# A minibinder for Artemia P53 and DNA damage-regulated protein 1

The target was P53 and DNA damage-regulated protein 1 from Artemia, or possibly one domain of it. Its site comprised two strands, the loop joining them and the flanking helices.

Target sequence: MFNTKIDEQEINFIAEIEEAGEKILNDKREIVAVCQQQNWFRESVRSLQKSEEEKIFMSFGISMFKIPKKNALKFLNKGNEELKEQEMDLRKNLKDSVMVLSQIEDSPGMKGLNLNPLSSEERKAISDLIGD

Starting minibinder, 68 residues: DIFIYIPFFSPNPPSEEARKAFLRRLLESFAEDNDLDDIEVYDENGEEVPVEIETEEDVEEFIEEILQ

In silico complex, binder last:
């Protein structure tokens, strides 16, 4: 058991590392979700472009929206542009989150706790997953 | 007929605010083209829901009705 003074500093440091790691995982999950939504919108656009229909149905909760294909295509393409901007921001956030964890791992307090920093391979693996 | 289900690909189901924001963007897209009359909305019973939107307050009221 640690004494009370050491326990408070160690608890704060461990909490800081856990917050940084959780941020990285959340950023990664959000990037995956945004990329999946981009794929879905692109597939929807392709399906609509192949169709000869003038109006299409879009379901939203329990309601059905019947709208012109032209408007649906415009809306989906605009949505994809917004998702691309969101992806770019999220990738920047992930880079920042990885840097924050690296700074914490390099701190003098880290050496006293005998914890292992995130390796170059681990950082590369995260980057490759996000980069696609 | 072609049906598109709009998924919100987040780790959790979309919040009420996210669904409201999406509907607002959809309605604003139609308002840019002055074509709100081109939208047909049907409830779960297949009955048409009137789209009566003239002000921003009407937009919010309609969104609340749809998301109930």
């Amino acid at each position: 058991m640690f004494n009370t003074k050491i326990d408070e500093q160690e608890i704060n440091f461990i909490a800081e590392i856990e917050e940084a790691g959780e941020k990285i995982l959340n950023d990664k999950r959000e990037i995956v979700a945004v990329c999946q939504q981009q794929n879905w919108f692109r597939e929807s656009v392709r399906s609509l472009q192949k169709s000869e229909e003038e109006k299409i149905f879009m379901s939203f909760g329990i309601s059905m929206f019947k709208i012109p294909k032209k408007n649906a295509l415009k809306f989906l393409n605009k949505g994809n542009e917004e998702l691309k901007e969101q992806e770019m921001d999220l990738r920047k956030n992930l880079k920042d989150s990885v840097m924050v964890l690296s700074q914490i791992e390099d701190s003098p307090g880290m050496k006293g706790l005998n914890l292992n920093p995130l390796s170059s391979e681990e950082r590369k693996a995260i980057s490759d997953l996000i980069g696609d | 007929d072609i049906f598109i289900y709009i998924p919100f690909f987040s780790p959790n189901p979309p919040s009420e605010e996210a669904r409201k924001a999406f509907l607002r963007r959809l309605l604003e897209s139609f308002a840019e083209d002055n074509d709100l009359d081109d939208i047909e909305v049907y409830d779960e019973n297949g009955e048409e829901v009137p789209v009566e939107i003239e002000t921003e307050e009407d937009v919010e009221e309609f969104i609340e009705e749809i998301l109930q």

The binder's two strands paired with those of the target, while its first helix lay across target Phe60, Phe65 and Phe75. Below, residues belong to the binder unless assigned to the target. All structures and binding outcomes came from prediction, and none was measured.

## The second strand and first helix

The first swap, Tyr42 to Phe, likely left complex formation unaffected. This second-strand residue kept its backbone hydrogen bond to target Met64 and added contact with target Phe57. The hydroxyl appeared dispensable, and the starting design remained the running best.

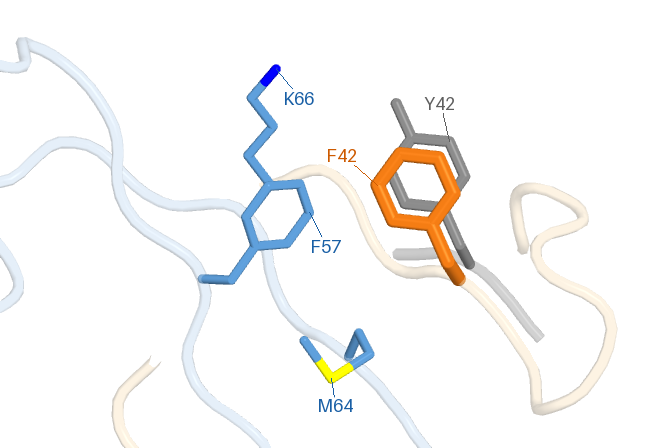
Tyr42 to Phe beside target Phe57, Met64 and Lys66, with the old side chain gray, the new one orange and target residues blue. Only one of the repeated predictions is pictured each time, with dashes for its possible hydrogen bonds; a bond that most other predictions lack is treated as absent in the text.

Set against the running best, Glu40 to Met with Leu67 to Glu was predicted to be equivalent. Met40 gave up a salt bridge to target Lys55 but stayed paired with target Lys66, and loop residue 67 lost only a glancing contact. Neither swap was kept.

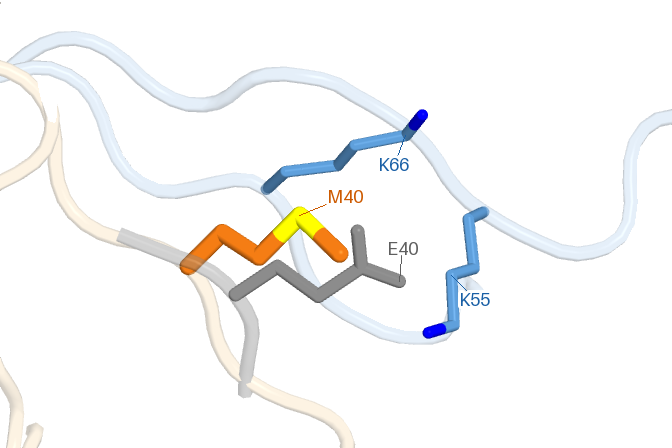
Glu40 to Met beside target Lys55 and Lys66.

The predicted binding outcome for Leu23 to Ala was a gain, making this variant the running best. Leucine had reached from the first helix to target Phe60 and Phe65, whereas alanine made no lasting contact. A smaller side chain may have let the helix settle differently, though the contacts did not establish this.

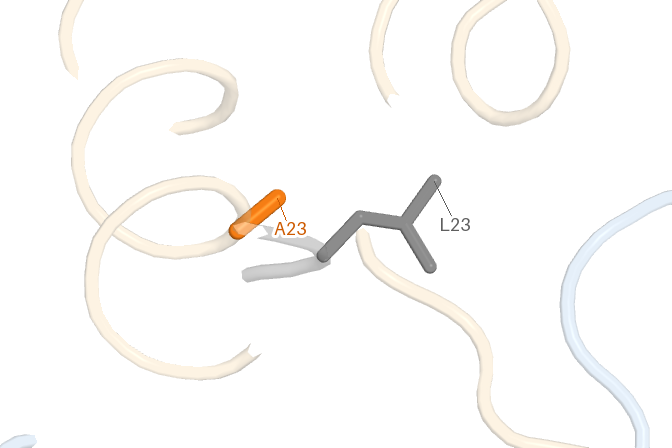
Leu23 to Ala, with the old binder overlaid on the new pose.

## The loop and the interface margins

Predicted affinity fell sharply after Phe8 to Leu with Glu40 to Arg. In the loop after the first strand, Leu8 kept the ring's contacts with target Phe60 and Phe75 and added others, including target Phe41 and Met58. However, Tyr5 lost its backbone hydrogen bond to target Trp40, and Arg40 held target Lys66 by the backbone alone. Neither swap could be blamed separately.

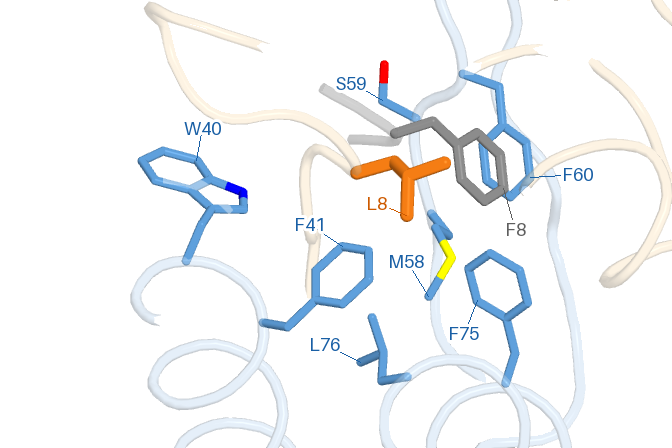
Phe8 to Leu near target Phe41, Met58, Phe60 and Phe75, with the old binder overlaid.

In silico, affinity declined for the variant combining Asp33 to Gly and Glu65 to Ile. Gly33 gave up salt bridges to target Lys74 and Lys78, and its flexibility may also have loosened the first helix. Position 65, in the second helix, had no regular target partner in either form.

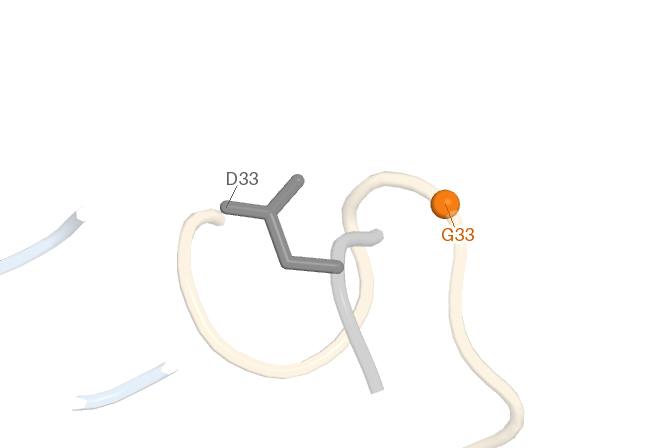
Asp33 to Gly, with the old binder overlaid on the new pose.

Phe30 to Met with Tyr42 to Phe was predicted to favor complex formation strongly, and both swaps entered the running best. In the first helix, Phe30 had touched target Phe60, Phe65, Ile67 and Phe75, while the more pliable methionine lay against target Ile67 and Asn71. Phe42 preserved the strand pairing, and Phe9 gained contacts with target Ala33, Gln36 and Gln37. The earlier neutrality of Phe42 pointed toward Met30, but that comparison had used a different background.

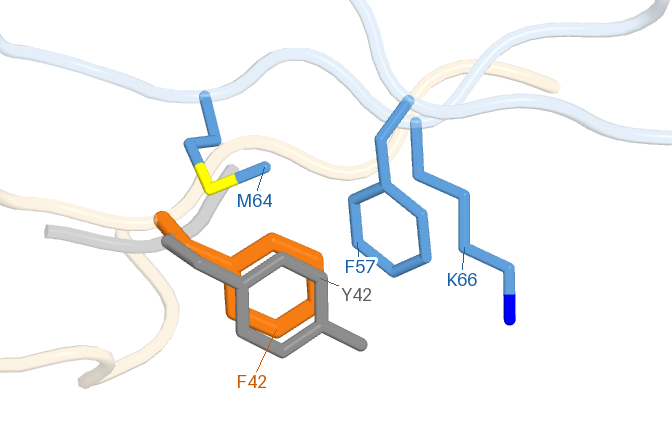
Tyr42 to Phe beside target Phe57, Met64 and Lys66.

Compared with the new running best, Asp1 to Asn with Phe22 to Trp was computed to be equivalent and was not retained. Asn1 removed a like charge near target Glu53, and the larger ring in the first helix extended to target Gly79 and Leu83. These apparent advantages brought no net benefit.

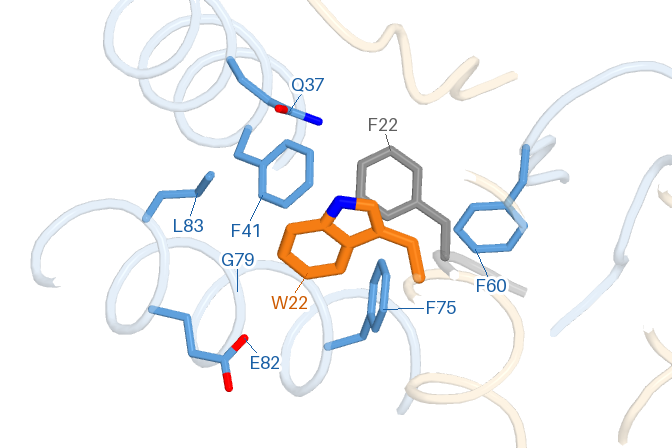
Phe22 to Trp among target Phe41, Phe60, Phe75, Gly79 and Leu83.

## The first strand, its loop and the helix contacts

For Tyr5 to Asn with Phe9 to Asp, the modelled binding outcome was a large loss. Asn5 only grazed target Trp40 and Ser59, both partners of the tyrosine. Asp9 left the helical patch of target Ala33, Gln36, Gln37 and Trp40 that the phenyl ring had covered. Short polar side chains probably could not replace this aromatic surface, although each swap's share was unresolved.

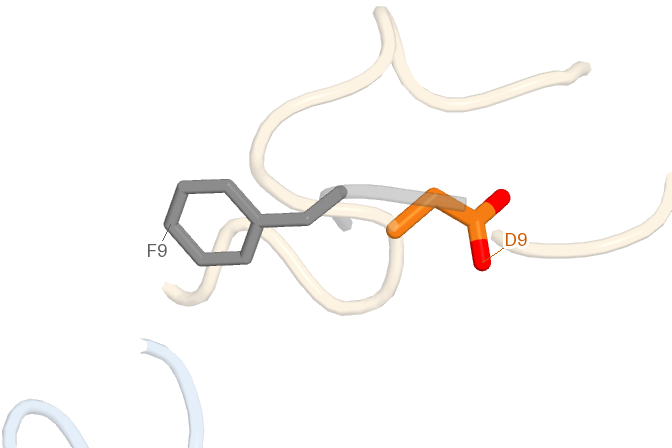
Phe9 to Asp, with the old binder overlaid on the new pose.

Expected affinity was reduced after Phe8 to Glu alone. Neither side chain did more than brush the target, but neighboring Phe9 lost contact with target Gln36 and its backbone hydrogen bond to target Gln37, while Tyr5 slipped off target Ser59. Position 8 may therefore have acted indirectly, by shaping the loop.

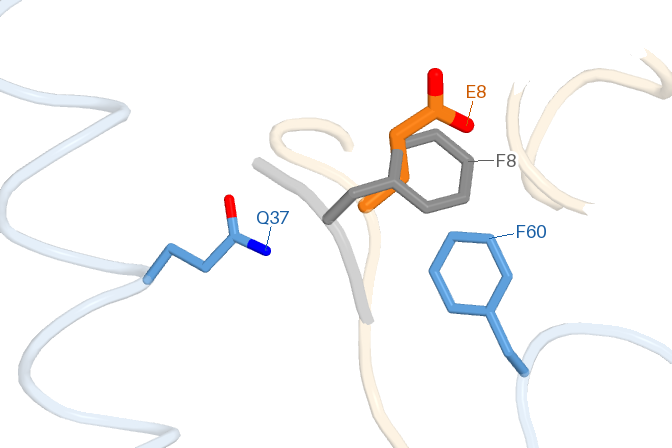
Phe8 to Glu near target Gln37 and Phe60.

In silico, the variant with Ile6 to Leu and Ile39 to Phe fell far below the running best in affinity. Ile6 had met target Phe41, Met58 and Phe60 and paired with the backbone of target Ser59. Of these, leucine kept only the Phe60 contact, and the adjoining loop lost its hydrogen bonds to target Gln37. Phe39 still touched target Phe65 and Ile67. This suggested a need for a strand-favoring, beta-branched residue at position 6, without isolating it.

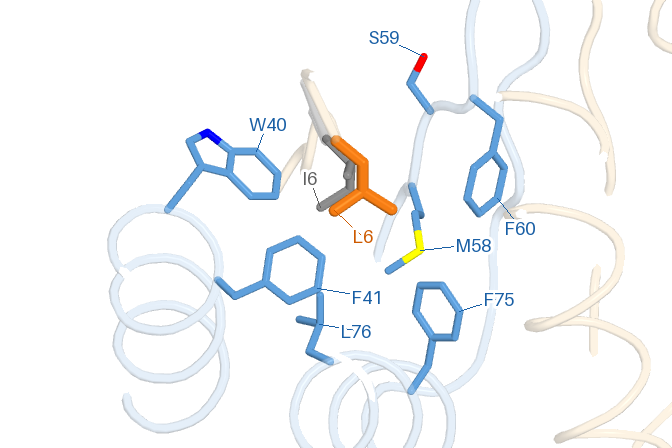
Ile6 to Leu among target Phe41, Met58, Ser59 and Phe60.

Asp43 to Asn with Ile66 to Leu likely disfavored complex formation. Loop residue 43 was peripheral in both forms. In the second helix, Leu66 still rested on target Ser63 and Phe65 but lost a backbone hydrogen bond to the serine. Phe9, Phe22 and Leu26 also shed contacts, perhaps through a shift in the binder's own packing.

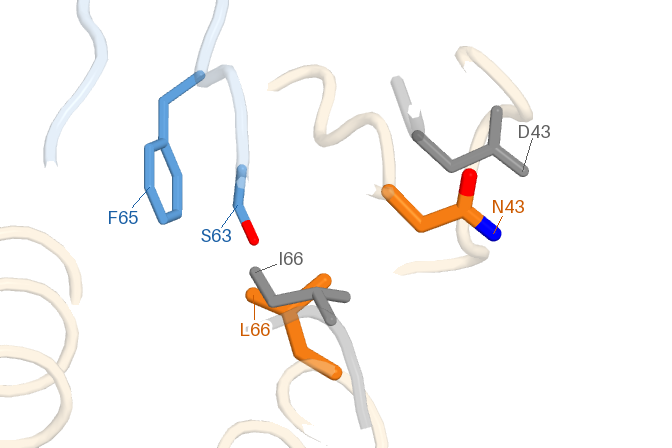
Ile66 to Leu and Asp43 to Asn, with target Ser63 and Phe65.

Against the running best, Pro7 to Glu was predicted to be worse. Glutamate retained both the backbone hydrogen bond to target Gln37 and the contact with target Trp40, so local contacts did not explain the result, although Phe22 parted from target Phe41. Proline's rigidity may have helped to preorganize the loop.

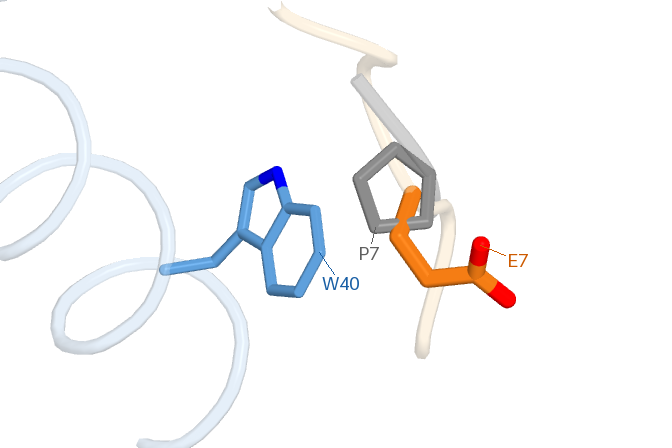
Pro7 to Glu beside target Trp40.

The computed binding outcome for Phe9 to Leu with Ala23 to Arg was a loss. Leu9 kept its contact with target Gln36 but no longer covered target Ala33 or Trp40. Arg23 added a hydrogen bond to the backbone of target Phe60 and reached target Phe65. The missing ring, renewed bulk at position 23, or both could have been responsible.

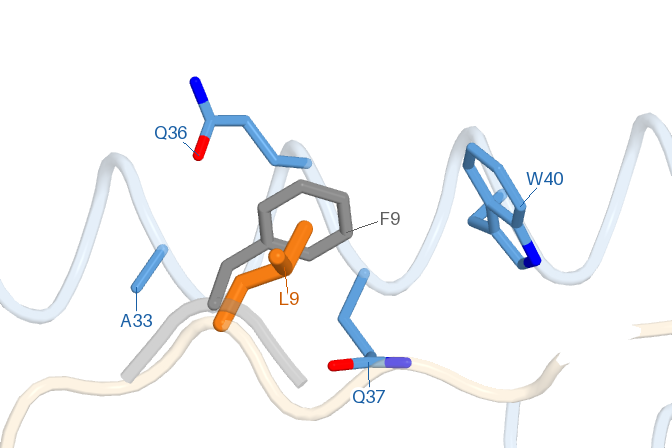
Phe9 to Leu beside target Ala33, Gln36, Gln37 and Trp40.

## The aromatic patch and the lysine-lined strand edge

Predicted affinity improved after Phe22 to Glu with Glu40 to Lys, and this variant became the running best. Glu22 stayed against target Phe60 and Phe75 while releasing target Phe41, and nearby Arg25 gained a hydrogen bond to the backbone of target Phe75. Lys40 lost the salt bridge to target Lys55 but kept the backbone pairing with target Lys66. Glutamate may have oriented Arg25, one helical turn away.

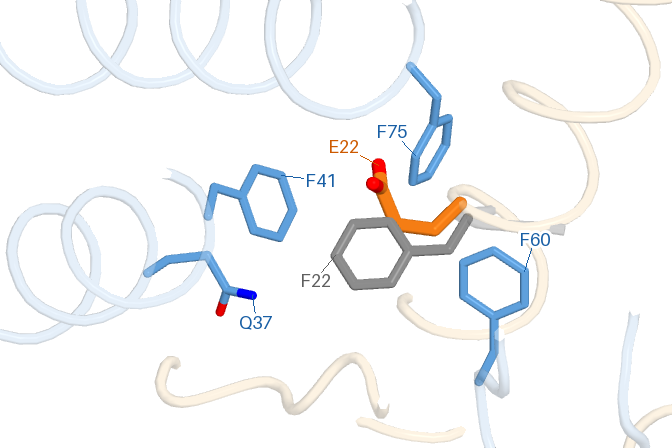
Phe22 to Glu near target Gln37, Phe41, Phe60 and Phe75.

Modelled affinity declined for the variant with Glu22 to Met and Asp38 to Leu. Met22 exchanged contact with target Phe75 for target Phe41, and Arg25 lost its new hydrogen bond. In the loop before the second strand, Leu38 still touched target Pro68 but lacked the backbone hydrogen bond to target Lys55. Either change could have contributed.

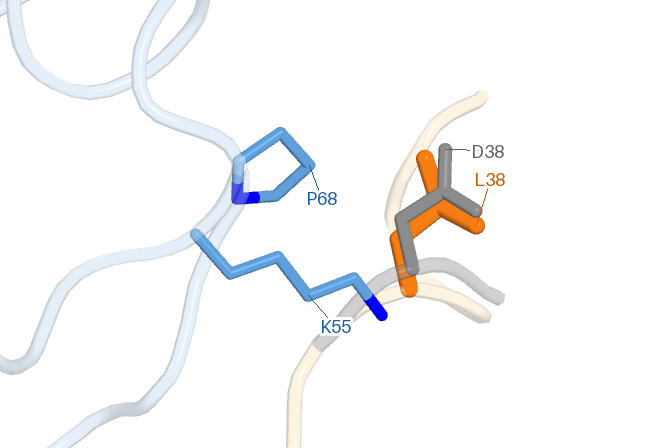
Asp38 to Leu beside target Lys55 and Pro68.

Glu22 to Met with Lys40 to Glu was expected to disfavor complex formation. Glu40 restored the salt bridge to target Lys55, but Met22 touched only target Phe60, and Arg25 lost both its packing and its hydrogen bond with target Phe75. Recovering the ion pair apparently did not compensate.

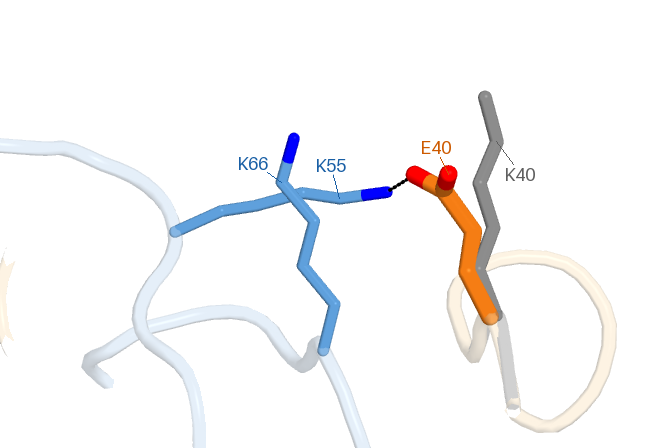
Lys40 to Glu beside target Lys55 and Lys66.

Relative to the running best, Glu22 to Leu alone was computed to be worse. Leucine touched target Phe60 and Phe75 just as glutamate had, yet the Arg25 hydrogen bond disappeared again. This supported the inference that glutamate served by positioning its neighbor, something a hydrocarbon side chain did less well.

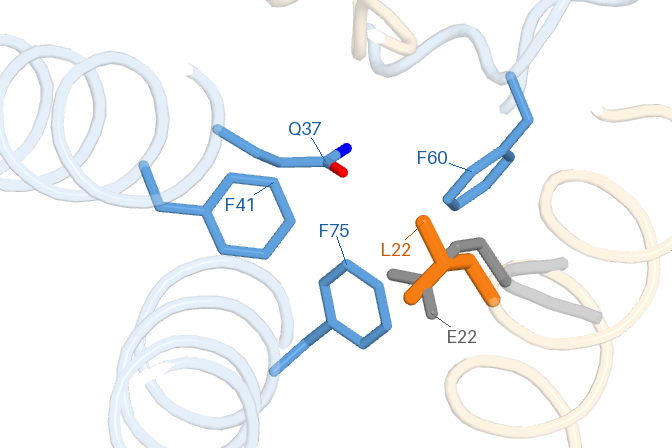
Glu22 to Leu near target Gln37, Phe41, Phe60 and Phe75.

The predicted binding outcome for Lys40 to Glu alone was a wash, so Lys40 stayed. Glutamate regained the salt bridge to target Lys55 and the packing against target Lys66, to no evident advantage. By inference, position 22 accounted for the gain and the loss seen when these two positions changed together.

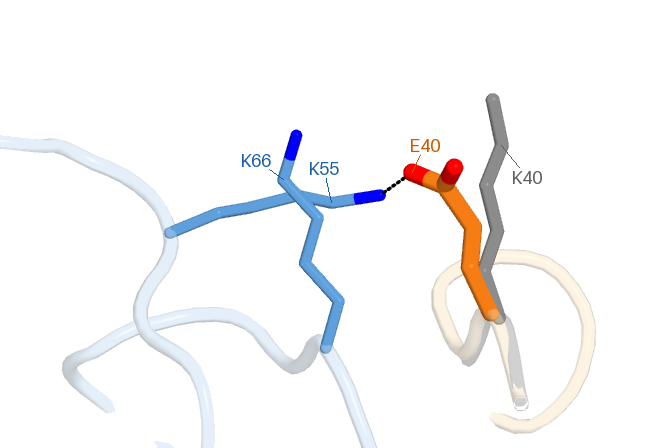
Lys40 to Glu, with target Lys55 and Lys66.

## What the target asked of a binder

The best design overall carried Phe22 to Glu, Leu23 to Ala, Phe30 to Met, Glu40 to Lys and Tyr42 to Phe. It was predicted to bind far better than the start, with a confidently modelled interface.

Final sequence: DIFIYIPFFSPNPPSEEARKAEARRLLESMAEDNDLDDIKVFDENGEEVPVEIETEEDVEEFIEEILQ

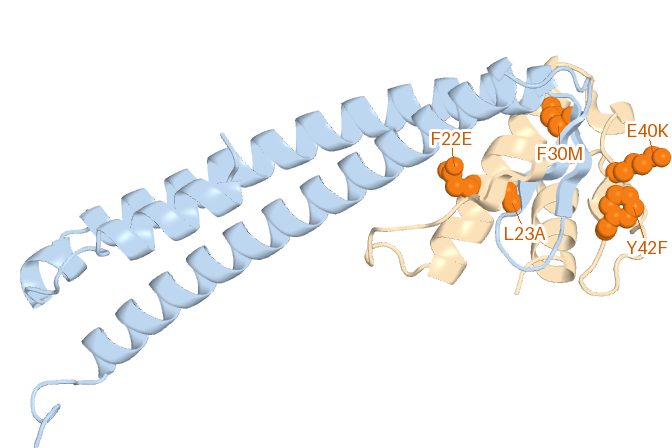
The final complex, with the target pale blue, the binder pale orange and side chains that differ from the start as orange spheres.

The predictions favored a binder that paired with both target strands: Ile2, Ile4 and Ile6 along target Phe57 and Ser59, and positions 40 and 42 along target Lys66 and Met64. Position 40 accepted Glu or Lys, and position 42 Tyr or Phe. The first strand and its loop appeared more demanding. Single swaps supported rigid Pro7 and nonpolar Phe8, while paired swaps suggested beta-branched Ile6 and aromatic rings at positions 5 and 9.

On the first helix, the predictions favored small Ala23, acidic Glu22 near Arg25, and flexible Met30, which arrived together with Phe42. With less certainty, they favored keeping Asp33 near target Lys74, along with Asp38 and Ile66. They argued against acidic residues at positions 7 to 9, and against making position 22 hydrophobic merely because it faced the target's aromatic rings.